# Side-chain changes in a nanobody against an HPt domain-containing protein

The target was an HPt domain-containing protein from Planctomycetota.

Target sequence: MNAKSDMSKLSSEQRQRFASAIERVGDDEDILIVLAEMASEDAPVLMKKLEGEISNGFFDAAAQTAHALKGLLSTFETGEPVEGLQSLIDSARQGDEKETTQLFNSLKPELLNLVDLVSQLP

Starting nanobody, numbered sequentially: DVQLVESGGGLVQPGGSLRLSCAASGRTSSIFLMGWFRQAPGKEREFIGAINVGDGTTYYALSEYGRFTISRDNSKNTLYLQMNSLRPEDTAVYYCAALAWLPGNDPRFEIYWGQGTLVTVSS

All structures and binding effects described here came from computation rather than measurement.

## 1. Mutant A50->I/N52->D

The CDR2 changes A50->I/N52->D were predicted to weaken binding greatly. In the parent, here the starting nanobody, A50 only grazed target V34 and N52 only grazed target M38. The mutant could not be placed reliably on the target. Crowding by isoleucine or a charge beside a nonpolar surface may have been responsible.

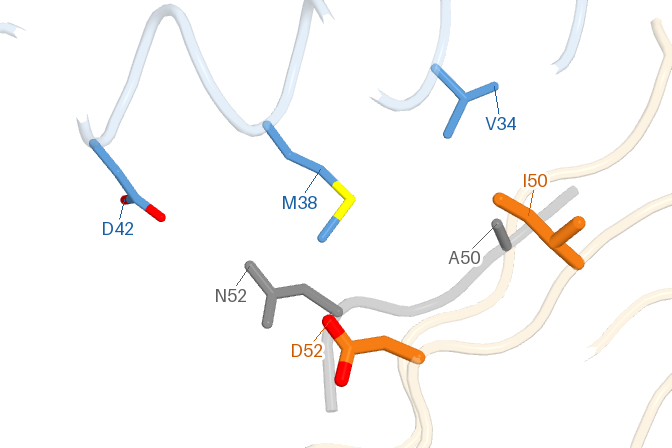
Binder changes A50->I/N52->D, with old side chains gray, new ones orange and target V34, M38 and D42 blue. These views use one predicted model apiece and draw its polar contacts as dashes; a bond that most other predictions lack is treated as absent in the text.

## 2. Mutant L33->F/T57->S

The mutant L33->F/T57->S scored far below the parent. Binder L33, in CDR1, had rested against target V34, while T57, in CDR2, had no stable partner. No dependable complex emerged. A ring too bulky for the leucine's space was a plausible cause, although neither change was tested alone.

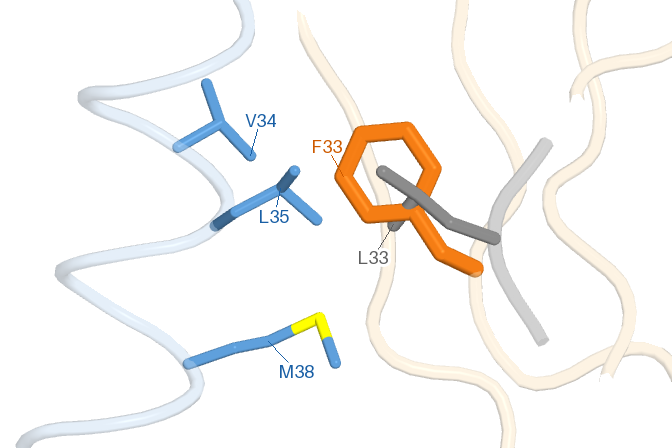
Binder change L33->F beside target V34, L35 and M38.

## 3. Mutant F109->M

With F109->M in CDR3, the nanobody was predicted to bind worse. Phenylalanine had lain against target V25, L35 and T75, whereas methionine kept only T75. A flexible chain apparently covered this largely nonpolar patch less well than a broad ring.

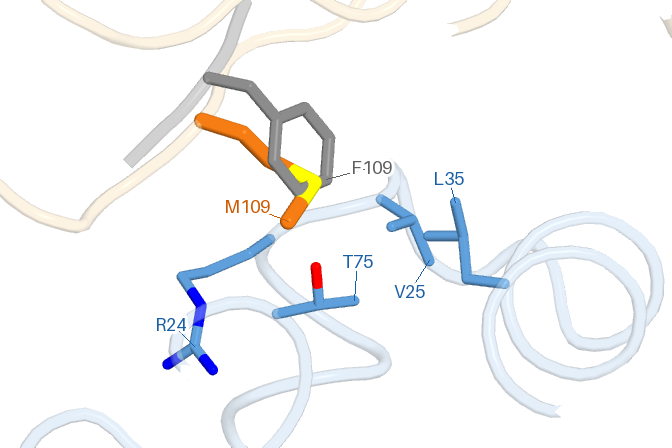
Binder change F109->M among target R24, V25, L35 and T75.

## 4. Mutant D55->I/Y59->M

The CDR2 pair D55->I/Y59->M scored below the parent. Binder D55 had made no lasting contact, but I55 reached target D42 and L46. M59 kept the tyrosine's contacts with target V34 and E37 and added M38.

The nanobody also shifted. Its W101 met target S74, while its F32, L33 and F47 lost their contacts with target L35, V34 and D30, respectively. The new packing probably did not repay these losses.

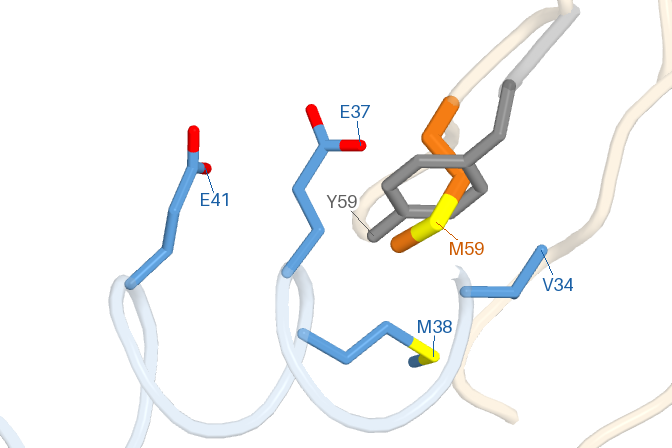
Binder change Y59->M beside target V34, E37, M38 and E41.

## 5. Mutant N105->D/R108->N

The CDR3 changes N105->D/R108->N were predicted to strengthen binding, and this mutant became the parent. Binder position 105, previously without a stable partner, now brushed target H67. Position 108 went from lying against target R24 to just skimming it, and binder P107 gained contacts with target K70 and G71.

Removing a positive charge beside R24 and adding a negative one near H67 may have suited this basic part of the target, but the contributions could not be separated.

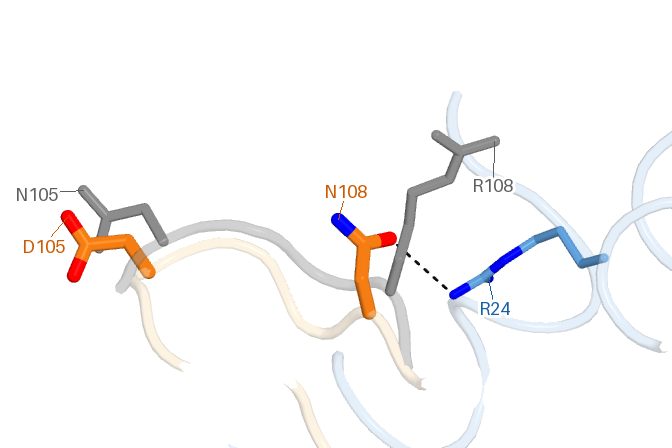
Binder changes N105->D/R108->N with target R24.

## 6. Mutant L33->G/L99->I

Combining L33->G/L99->I gave a nanobody predicted to bind far worse. Binder L33 had contacted target V34, and L99, in CDR3, had contacted target I31 and L35. The mutant had no trustworthy bound arrangement. Glycine removed a side chain and isoleucine moved a branch toward the backbone, and either could have spoiled the fit against this hydrophobic helix face.

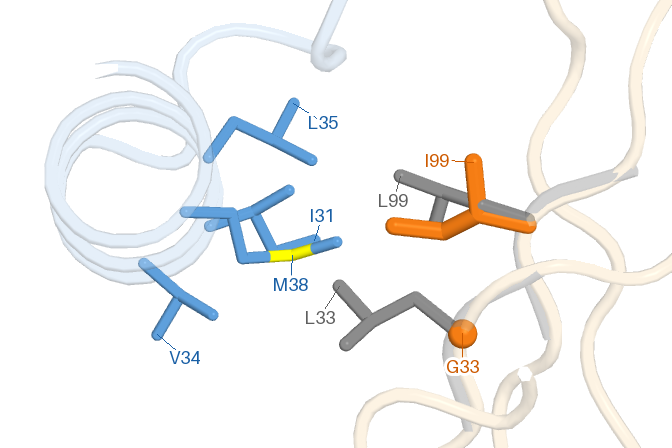
Binder changes L33->G/L99->I laid onto the parent's pose, with target I31, V34, L35 and M38.

## 7. Mutant I111->W

The CDR3 change I111->W scored far below the parent. Isoleucine had nestled against target V25, but with tryptophan the nanobody's position became uncertain. The much larger indole ring probably lacked room.

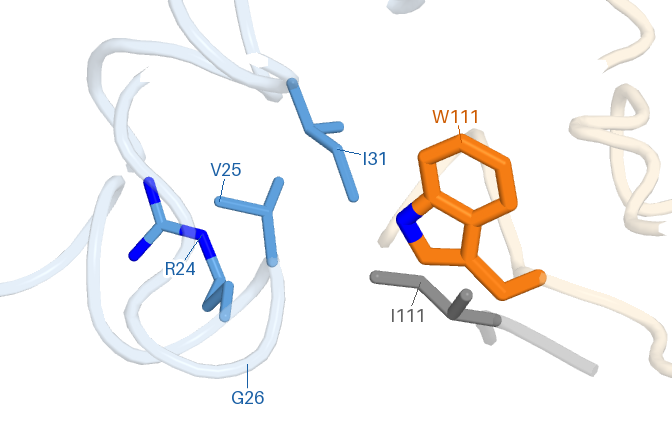
Binder change I111->W near target R24, V25, G26 and I31.

## 8. Mutant P107->W

The mutant P107->W was predicted to bind better and was carried forward as the parent. Proline had touched target K70 and G71. Tryptophan retained these and extended to target H67, which also gained a hydrogen bond from binder D105. Because glycine has no side chain, the helix surface at G71 may have offered space for a flat ring.

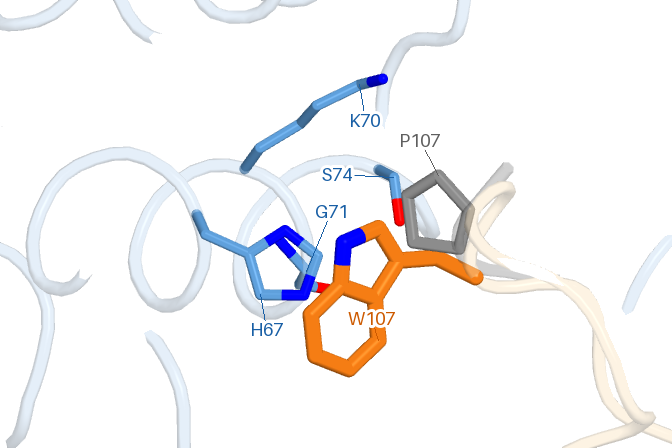
Binder change P107->W beside target H67, K70, G71 and S74.

## 9. Mutant F109->V

F109->V was predicted to weaken binding severely. In this parent, binder F109 contacted target V25 and T75, whereas the valine mutant yielded no reliable complex. Together with the milder loss for methionine, this suggested that the position needed reach and breadth as well as hydrophobicity.

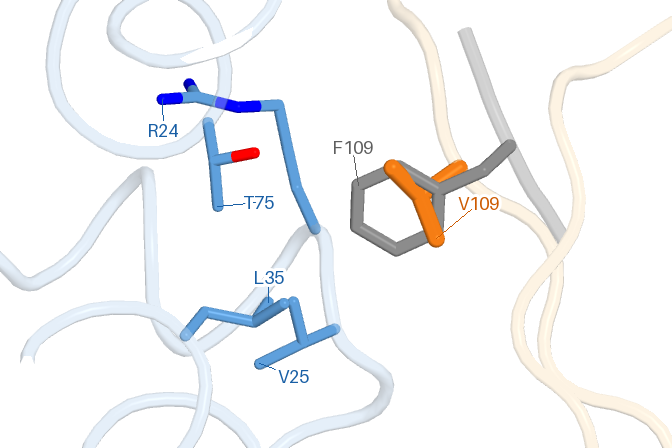
Binder change F109->V among target R24, V25, L35 and T75.

## 10. Mutant M34->E

The CDR1 change M34->E scored about level with the parent and was not kept. Neither methionine nor glutamate at binder position 34 engaged the target consistently, which probably explained why so different a side chain mattered so little.

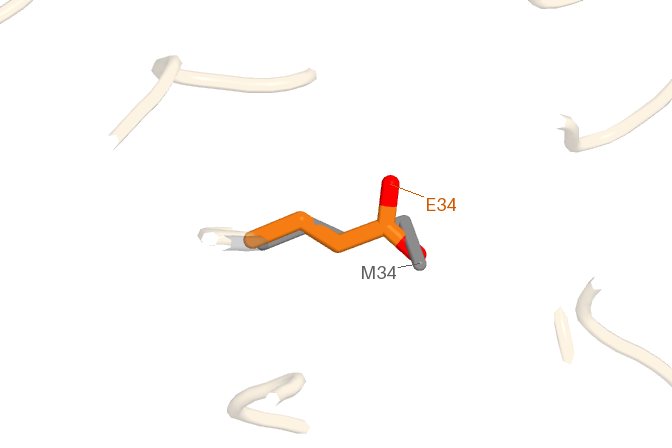
Binder change M34->E, with no target residue close enough to be drawn.

## 11. Mutant Y59->R

With Y59->R, the nanobody was predicted to bind worse. Tyrosine had spanned target V34, E37 and M38. Arginine kept V34 and formed a salt bridge with E37 but lost M38, while binder A50 gained packing against target V34. The ring's coverage of the helix seemed to be worth more than the new charge pair.

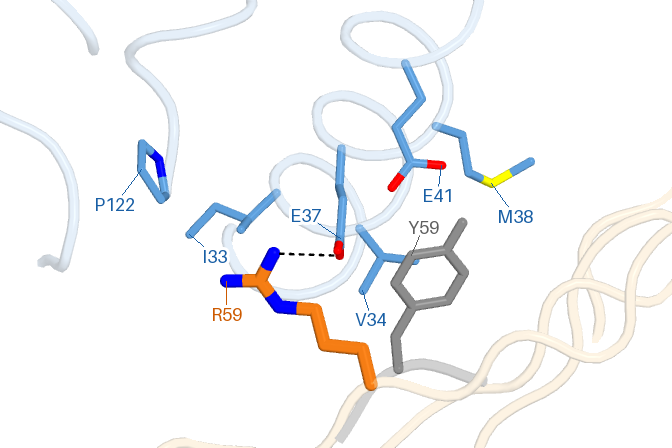
Binder change Y59->R with nearby target residues including V34, E37, M38 and E41.

## 12. Mutant W101->E

The CDR3 mutant W101->E scored far below the parent. Tryptophan had only grazed target G71, and glutamate found no stable partner. Elsewhere, binder D105 lost its hydrogen bond to target H67, and binder W107 lost contact with target H67 and K70. W101 may therefore have supported the loop's shape, or the added charge may have disturbed it.

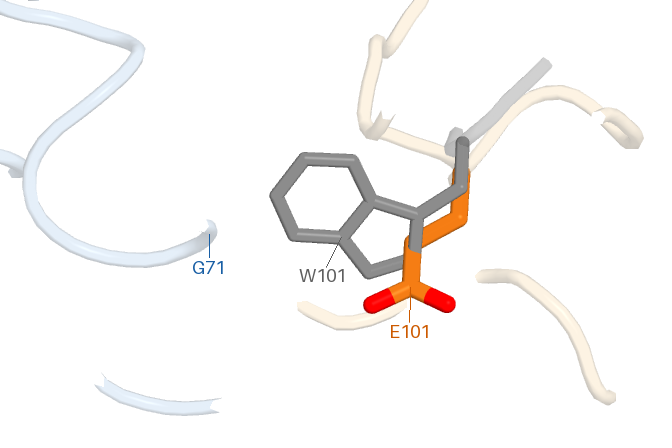
Binder change W101->E near target G71.

## 13. Mutant W107->A

W107->A was predicted to weaken binding greatly. Where tryptophan had covered target H67, K70 and G71, alanine made only glancing contact with R24, G71 and S74. The hydrogen bond from binder D105 to target H67 also disappeared. This supported the inference that a large ring helped seat CDR3 on the helix.

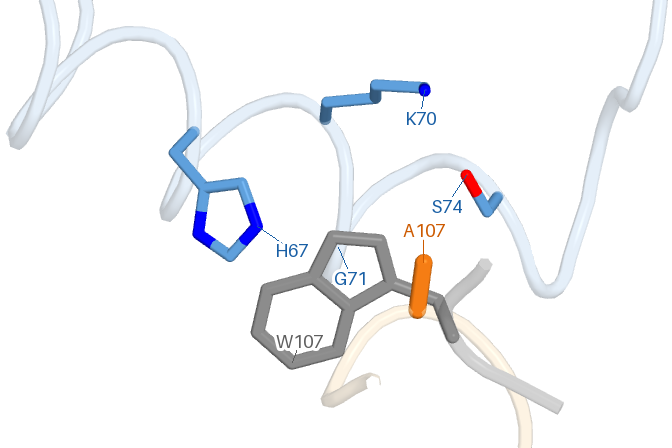
Binder change W107->A beside target H67, K70, G71 and S74.

## 14. Mutant T57->R/W107->F

The mutant T57->R/W107->F scored above the parent and replaced it. Unlike the unengaged threonine, binder R57 formed salt bridges with target E41 and D42, while F107 preserved the tryptophan's contacts with target H67, K70 and G71. Binder F32 gained packing against target L35, and binder Y59 a hydrogen bond to target E41. Binder D106 replaced D105 as the hydrogen-bond partner of H67.

Charge pairing at the acidic patch was a plausible source of the gain, though neither change was made alone.

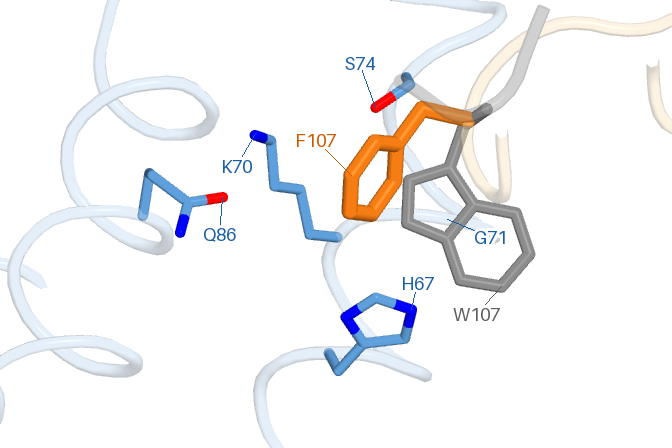
Binder change W107->F beside target H67, K70, G71, S74 and Q86.

## 15. Mutant Y59->A/F107->I

A nanobody carrying Y59->A/F107->I was predicted to bind far worse. A59 kept only target V34, giving up E37, M38 and the hydrogen bond to E41. I107 touched target K70 and S74 but left H67 and G71.

Binder L33 gained contact with target L35 and M38, and binder N52 with M38. However, binder F32 and F109 lost target L35, and binder I111 lost target I31. The rearranged packing apparently could not make up for removing both rings.

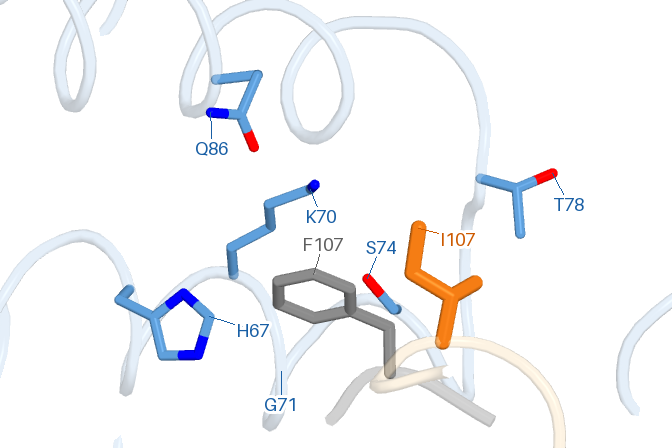
Binder change F107->I with nearby target residues including H67, K70, G71 and S74.

## 16. Mutant F107->W/F109->Y

F107->W/F109->Y left predicted binding essentially unchanged, so the parent was retained. W107 kept the contacts with target H67, K70 and G71 and added a hydrogen bond to the H67 backbone. Y109 traded packing against target V25, L35 and T75 for a hydrogen bond to T75. Binder D105 regained its hydrogen bond to H67 as binder D106 lost contact there, and binder F32 lost target L35. The polar gains may simply have offset the lost packing.

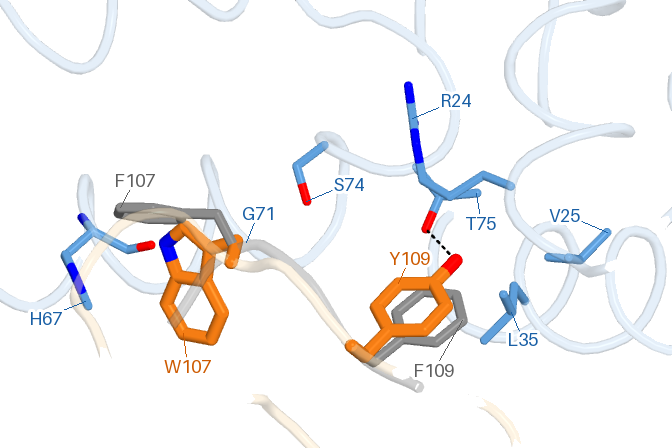
Binder changes F107->W/F109->Y with target residues including V25, L35, H67, G71 and T75.

## What the predictions favored

The best design was mutant 14, which scored far above the starting nanobody and had a confidently modelled interface. Relative to the start, it carried T57->R/N105->D/P107->F/R108->N.

Final sequence: DVQLVESGGGLVQPGGSLRLSCAASGRTSSIFLMGWFRQAPGKEREFIGAINVGDGRTYYALSEYGRFTISRDNSKNTLYLQMNSLRPEDTAVYYCAALAWLPGDDFNFEIYWGQGTLVTVSS

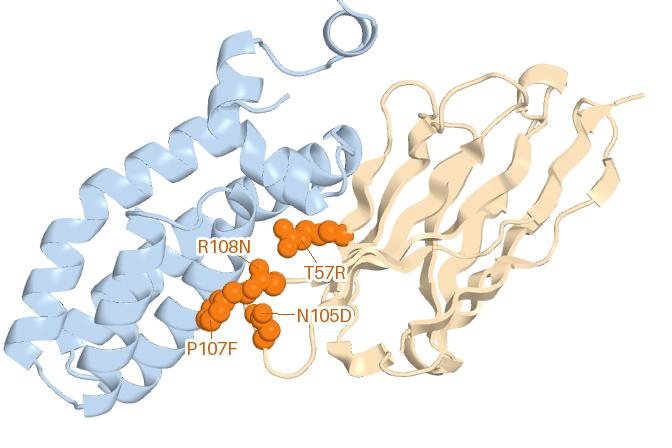
The final complex, with the target pale blue, the binder pale orange and side chains that differ from the start as orange spheres.

The predictions favored closely fitted nonpolar side chains against target V25, I31, V34 and L35: leucine at binder positions 33 and 99, isoleucine at 111 and an aromatic ring at 109. Binder F32, F37 and F47 added packing, and binder R45 paired with target D28, although these positions were never varied.

Around this core, the favored binder had tyrosine at 59 across target V34, E37 and M38, and phenylalanine or tryptophan at 107 over target H67, K70 and G71. It also kept W101, despite that residue's slight direct contact. Arginine at 57 facing target E41 and D42, aspartate at 105 and neutral asparagine at 108 were favored too, each as part of a paired change.

The predictions argued against greatly enlarging or removing the core's aliphatic side chains, and against replacing the rings at 59, 101, 107 or 109 with nonaromatic residues. A new salt bridge or hydrogen bond brought no predicted advantage when it came at the expense of existing packing.